# A nanobody against a Methylorubrum DUF6894 protein

The starting design was a nanobody modelled against a strand and adjoining loop of a DUF6894 domain-containing protein from Methylorubrum. All structures and changes in binding described here were predicted, not measured.

Target sequence: MTVQRYHFHCVGRGGDAVFDLTGRWVARPRALGLQADRIARAVMDGAPGTDWTDWLVDVHDARGRRVLVRAFEDARSAK

Starting nanobody, numbered sequentially: QVQLVESGGGLVQAGGSLRLSCAASGATFSALVMTWFRQAPGKEREFVAAVSRSGDDTTYLPSVKGRFTISRDNAKNTVYLQMSSLKPEDTAVYYCGGGVDDRFVSERTIDYWGQGTQVTVSS

Predicted starting complex, target first:
């Protein structure tokens, strides 16, 4: 089992962003969507009056390669 | 209290290189995540690069990735931005920033700002 580090950057319209500098270690790549949804929910919960339309979680591996994109809207529908 | 002073800006031809420096004075440089932001006339300030407290982790604005390198020297209380393959669109005032958040970086997480240094890239 290989644990790898991923960065969960949050990006909005007009260049607005919250960058995940240090990342999170994840043992199973299948869990990346769940982790992305958790990050999106935490960001939205931290600023509940903000319009999150078109915000995405842009997940990169340690080499900076995009491995998953997940809409904030999808995080609200996930449990 | 931290004071940040940028240097190394100037006029450079497209395709050229510059190295920006940001010297920190005060007790807590090694406790800060260090960043570079930039602001072109009539535009909002935008993130360029960040480096973790240890220097081991970096992130970049996608349009500069592969051309710019952020680094830090904690013994000298200095953060650097090595810029190469410069384009006219990189023209801006470059600001050094420091923040206490150890993972997430945005303009809102920056507690200390420098006064800025002008970079002008001519075609």
């Amino acid at each position: 089992m290989t644990v790898q580090r991923y960065h969960f950057h949050c990006v909005g319209r007009g260049g607005d962003a919250v960058f995940d500098l240090t990342g999170r270690w994840v043992a199973r790549p299948r869990a990346l969507g769940l982790q992305a949804d958790r990050i999106a929910r935490a960001v939205m919960d931290g600023a509940p009056g903000t319009d999150w339309t078109d915000w995405l979680v842009d997940v990169h591996d340690a080499r900076g390669r995009r491995v998953l994109v997940r809409a904030f809207e999808d995080a609200r529908s996930a449990k | 209290q931290v004071q940040l002073v940028e240097s190394g800006g100037g006029l450079v031809q497209a395709g050229g290189s510059l190295r920006l420096s940001c010297a920190a004075s005060g007790a807590t440089f090694s406790a800060l995540v260090m960043t570079w932001f930039r602001q072109a006339p009539g535009k909002e300030r935008e993130f360029v690069a960040a480096v973790s407290r240890s220097g081991d982790d970096t992130t970049y604005l996608p349009s500069v990735k592969g051309r710019f390198t952020i680094s830090r020297d904690n013994a000298k209380n200095t953060v650097y931005l090595q810029m190469s393959s410069l384009k006219p669109e990189d023209t801006a005032v470059y600001y050094c920033g420091g923040g206490v958040d150890d993972r997430f970086v945005s303009e809102r997480t920056i507690d200390y700002w420098g006064q800025g240094t002008q970079v002008t890239v001519s075609s």

CDR3 lay along the target's loop, with Arg103 and Val105 making backbone hydrogen bonds to target Leu21 and Phe19, respectively. Arg103 also formed a salt bridge with target Asp20, while Phe104 rested against target Val18, Asp20 and Ile39. From CDR2, Asp57 paired with target Arg5. The binder's Val33, Ala50, Ser52 and Thr59 gathered around target Leu21, and framework Phe47 met target Phe19.

Each mutant was made from the running best and compared with it. All substitutions were in the binder.

## The CDR2 and CDR3 contacts

The first mutant combined Asp57Tyr, Val105Ala and Arg108Gln and was a far poorer predicted binder. It could not be placed reliably on the target. The substitutions removed the charge paired with target Arg5, shortened a side chain against target Leu21 and neutralized a residue near target Asp16. Any of these could have contributed.

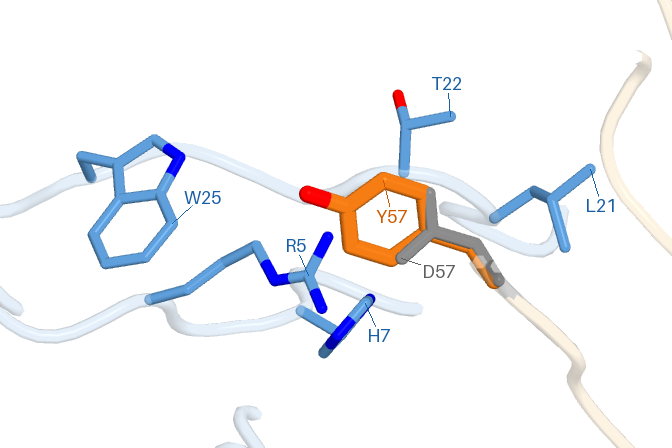
Asp57Tyr laid onto the earlier pose near target Arg5, Leu21 and Thr22, with the old side chain gray, the new one orange and target residues blue. Each close-up shows one of several predicted models, with close polar atoms joined by dashes; the description keeps to bonds found in a majority of the models.

Thr59Asn left predicted affinity about the same and was not kept. Threonine had packed against target Phe19 and Leu21, whereas the more polar asparagine only brushed them, suggesting that this packing contributed little.

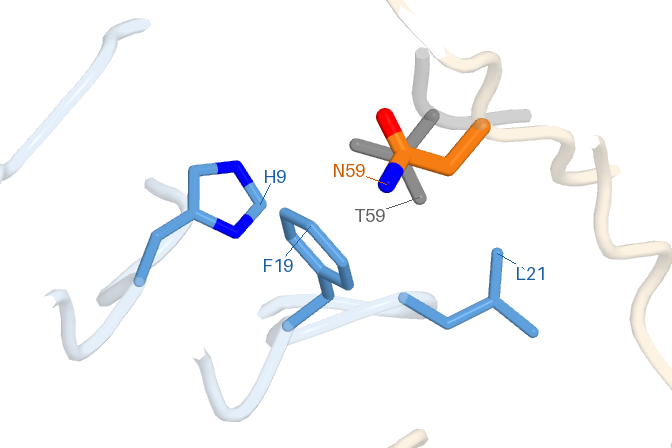
Thr59Asn beside target His9, Phe19 and Leu21.

Arg103His was expected to reduce affinity greatly. No dependable pose emerged, but histidine is shorter than arginine and mostly uncharged, so it probably could not replace the salt bridge to target Asp20.

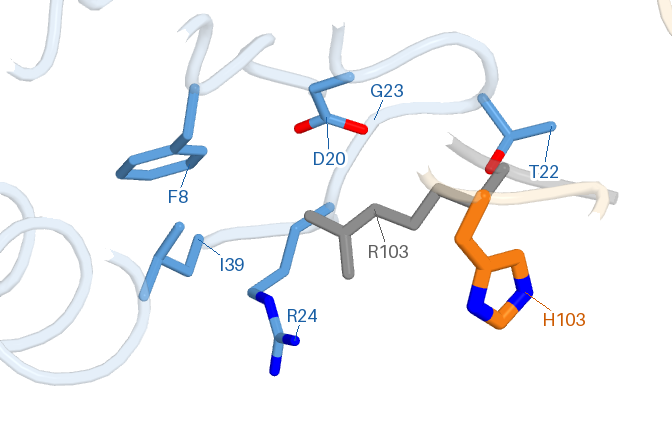
Arg103His with target Asp20, Thr22 and Arg24.

Arg103Ser also gave a far poorer predicted binder, again with an uncertain placement. Serine retains the backbone groups that had bonded to target Leu21, which pointed to arginine's reach and charge as the missing features.

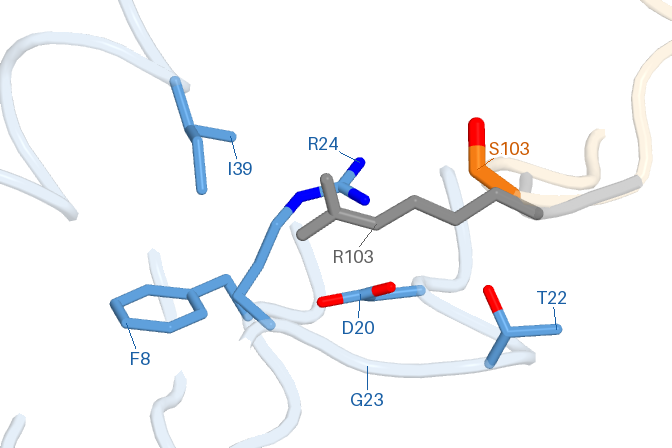
Arg103Ser with target Asp20, Thr22 and Arg24.

## The flanks of CDR3 and the CDR2 loop

Glu107Lys was expected to enhance affinity, and this mutant became the running best. Glutamate had made no steady contact, and lysine only grazed target Asp16. Replacing a negative charge with a positive one near that carboxylate plausibly helped, since electrostatic attraction does not require close packing.

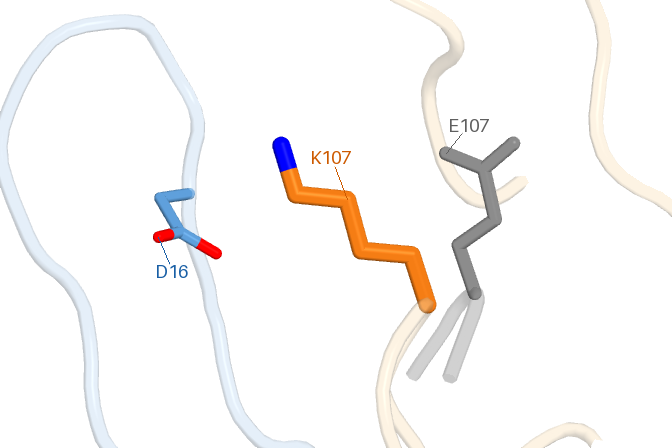
Glu107Lys near target Asp16.

Asp102Ile produced a poorer predicted binder. Aspartate's light contact with target Leu21 and Thr22 disappeared, and Val105 lost its packing against target Leu21. New contacts from Pro62 to target Phe19 and from Arg103 to target Gly23 did not compensate. The branched, hydrophobic isoleucine may have shifted the CDR3 loop.

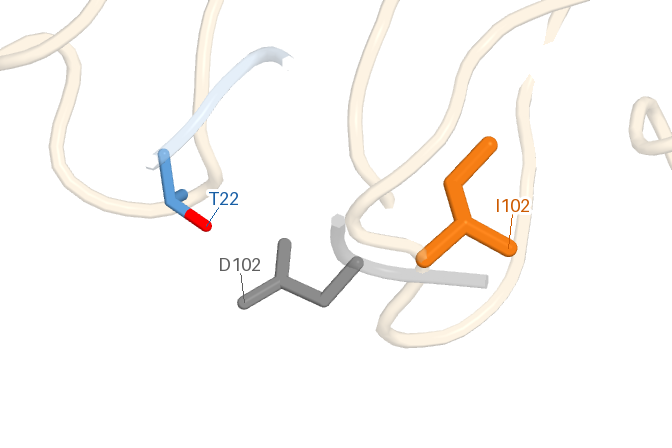
Asp102Ile near target Thr22.

Together, Ser52Phe, Asp57Ala and Thr59His were expected to reduce affinity sharply. All three original residues had bordered target Leu21, and the mutant had no reliable pose. Crowding by the new rings or loss of the salt bridge to target Arg5 could explain this, but the effects could not be separated.

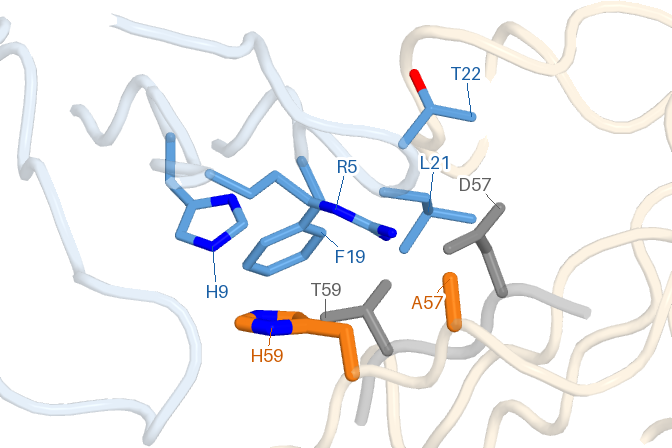
Thr59His and Asp57Ala with target Arg5, Phe19 and Leu21.

Asp56Gly made no appreciable difference to predicted binding, and the running best stood. Neither residue touched the target steadily, so the acidic side chain appeared dispensable.

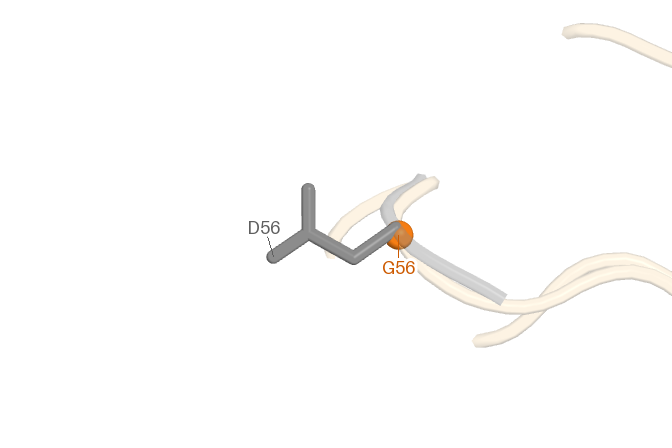
Asp56Gly, with no target residue close enough to be drawn.

Combining Asp56Gly with Val100His and Asp101Glu gave a better predicted binder, and all three joined Lys107 in the running best. None of these three positions made steady target contact before or after, so the contacts did not explain the gain. Because Asp56Gly alone had been neutral, the benefit probably required at least one of the CDR3 substitutions, perhaps through an effect on loop shape.

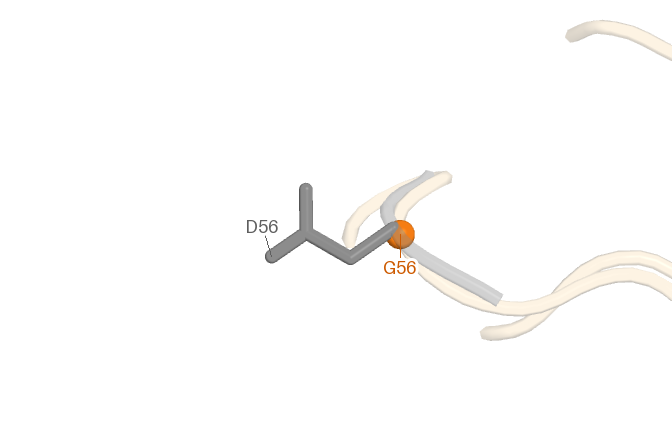
Asp56Gly in the triple mutant, with no target residue near enough to show.

## Along the target from Asp16 to Thr22

With Phe104Gly, predicted affinity fell steeply. The ring had covered target Val18, Asp20 and Ile39, whereas glycine scarcely reached target Val18 and Phe19. Although Ser52 gained packing against target Leu21, Arg103 lost its backbone bond to that residue, along with its packing and salt bridge to target Asp20. The ring thus seemed both to bury hydrophobic surface and to hold its neighbour in position.

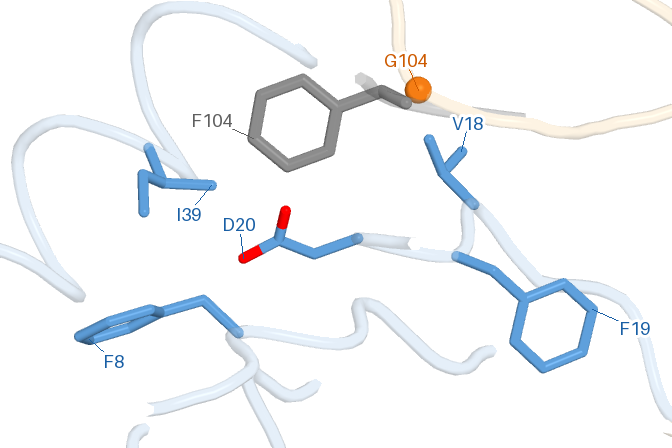
Phe104Gly with target Val18, Asp20 and Ile39.

Arg103His, tried again in the current running best, was expected to reduce affinity greatly. This time the contacts could be modelled: histidine kept the backbone bond to target Leu21 and added a hydrogen bond to target Thr22, but no longer engaged target Asp20. That loss apparently outweighed any relief from removing a positive charge near target Arg24.

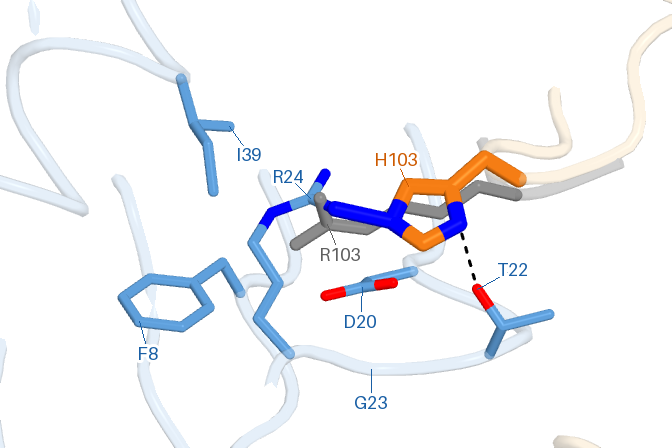
Arg103His among target Asp20, Thr22, Gly23 and Arg24.

The mutant carrying Asp57Val, Thr59Ser and Lys107Tyr was a far poorer predicted binder. Val57 still met target Leu21 but gave up target Arg5 and Thr22, and Ser59 only skimmed target His9, Phe19 and Leu21. Tyr107 made no steady contact. A salt bridge from Arg108 to target Asp16, present in the running best by this stage, also vanished. Losing charge pairs in both binder loops was a plausible cause, though no single substitution could be blamed.

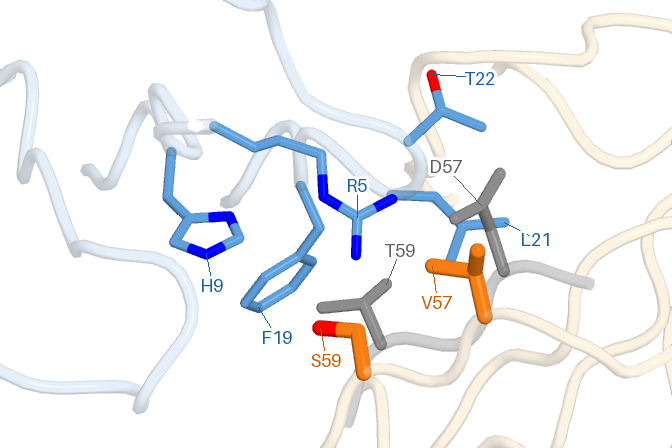
Asp57Val and Thr59Ser with target Arg5, Phe19, Leu21 and Thr22.

Lys107Arg left expected affinity essentially unchanged and was not carried forward. Arginine packed against target Asp16 and formed a salt bridge where lysine had made only glancing contact. A nearby positive charge may already have supplied most of the available benefit.

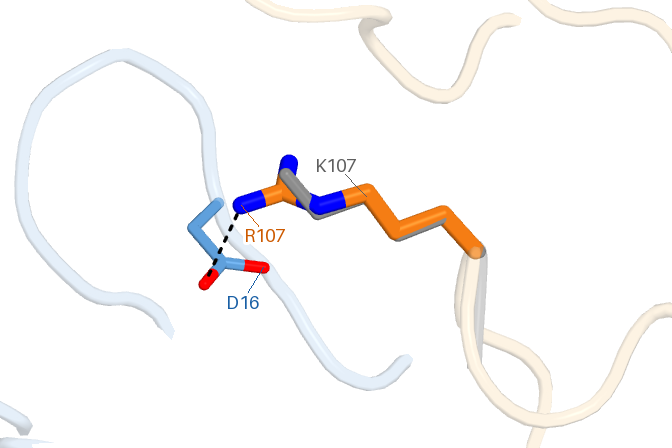
Lys107Arg beside target Asp16.

A large reduction in affinity was predicted for Phe104Ile. Isoleucine kept the contact with target Val18 but not those with target Asp20 and Ile39. Arg103 gained a backbone bond to target Thr22 while losing its packing and salt bridge to target Asp20, and Asp57 ceased to pack against target Thr22. Hydrophobicity alone seemed insufficient: as with glycine, removing the ring also disturbed the neighbouring arginine.

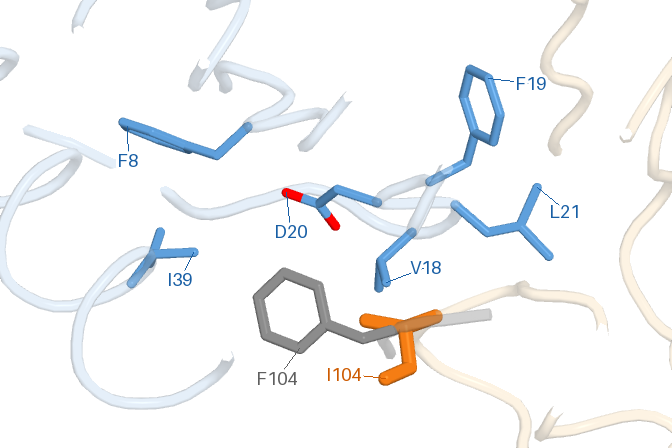
Phe104Ile with target Val18, Asp20 and Ile39.

## Position 103 and the surrounding interface

Arg103Tyr, Val105Ile and Ser106Phe together yielded a far poorer predicted binder, for which no trustworthy pose was found. The mutant lacked the charge that had paired with target Asp20 and carried more bulk at positions facing target Leu21 and Val18. Earlier mutants suggested that losing arginine could suffice, leaving the effect of the other substitutions unknown.

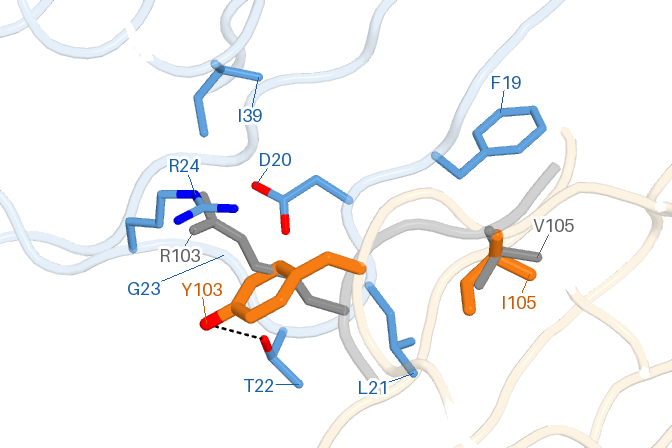
Arg103Tyr and Val105Ile with target Phe19, Asp20 and Leu21.

The combination of Thr59Ser, Arg103Met and Arg108Asn was expected to reduce affinity severely. Its placement was too uncertain to assign new contacts. Methionine preserves much of arginine's length, but neither it nor asparagine is charged, so the former salt bridges to target Asp20 and Asp16 were no longer possible, a likely contributor.

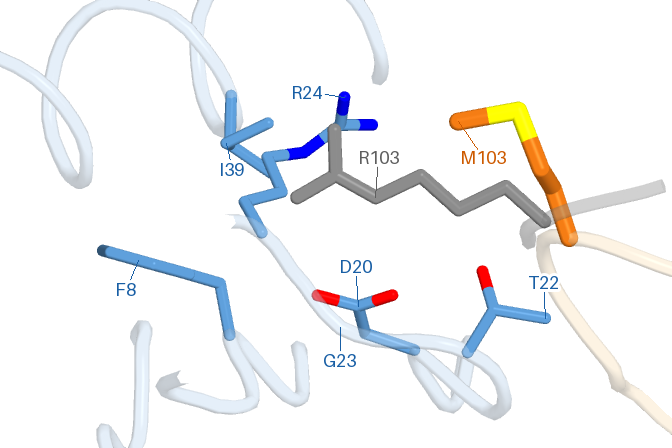
Arg103Met near target Asp20, Arg24 and Ile39.

Introducing Asp57His, Thr59Pro and Arg103Lys made a much poorer predicted binder. His57 lay against target Leu21 and Thr22 and hydrogen-bonded to the leucine's backbone, but did not pair with target Arg5. Pro59 retained contact only with target Leu21, while Val105 gained packing against target Phe19. Lys103 kept its backbone bond yet, despite its charge, made no salt bridge to target Asp20. Arginine's longer, forked side chain may matter, although lysine was never tested alone.

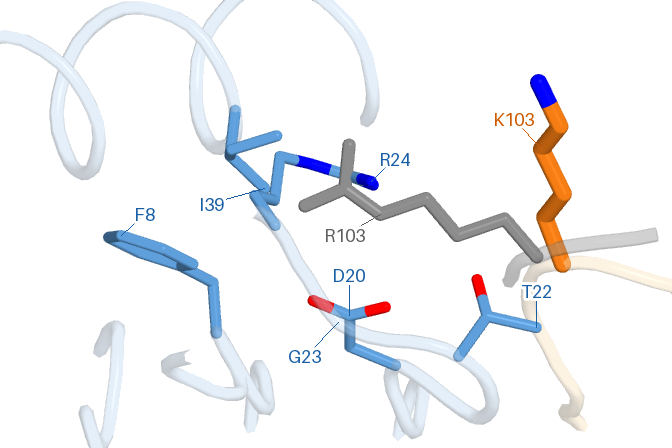
Arg103Lys with target Asp20, Thr22 and Arg24.

Asp102Ser was about neutral for predicted affinity and was not adopted. Like aspartate, serine lightly touched target Leu21 and Thr22. Set beside the isoleucine result, this suggested that a small polar residue suited the position, with or without a charge.

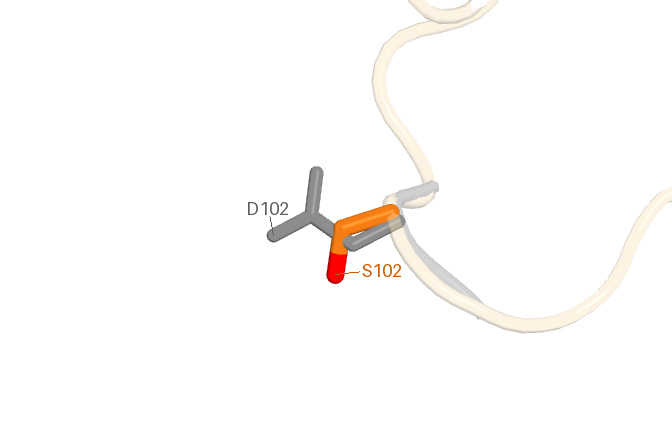
Asp102Ser, with no target residue close enough to be drawn.

## The whole interface

The best design overall carried Asp56Gly, Val100His, Asp101Glu and Glu107Lys, and was a far better predicted binder than the starting nanobody.

Final sequence: QVQLVESGGGLVQAGGSLRLSCAASGATFSALVMTWFRQAPGKEREFVAAVSRSGGDTTYLPSVKGRFTISRDNAKNTVYLQMSSLKPEDTAVYYCGGGHEDRFVSKRTIDYWGQGTQVTVSS

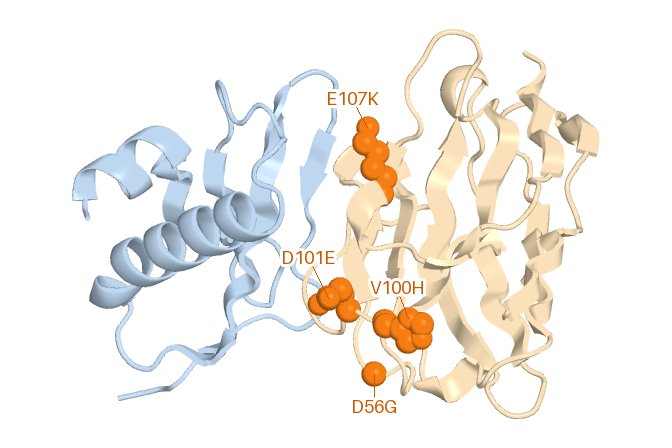
The final complex, with the target pale blue, the binder pale orange and side chains that differ from the start as orange spheres.

The predictions favored a binder that paired its CDR3 backbone with target Phe19 and Leu21 and kept two side chains in place: Arg103 for target Asp20, and the aromatic Phe104 for target Val18 and Ile39. They also favored a positive residue at binder position 107, near target Asp16. An acidic Asp57 facing target Arg5 and a basic Arg108 facing target Asp16 appeared worth keeping, although both were changed only in combinations.

Binder position 59 tolerated asparagine, and position 102 tolerated serine. The changes to avoid were replacing Arg103, removing the Phe104 ring, putting a branched hydrophobe at 102 and altering several contacting residues at once. The predicted gains came from substitutions around the edge of the interface that left its central contacts intact.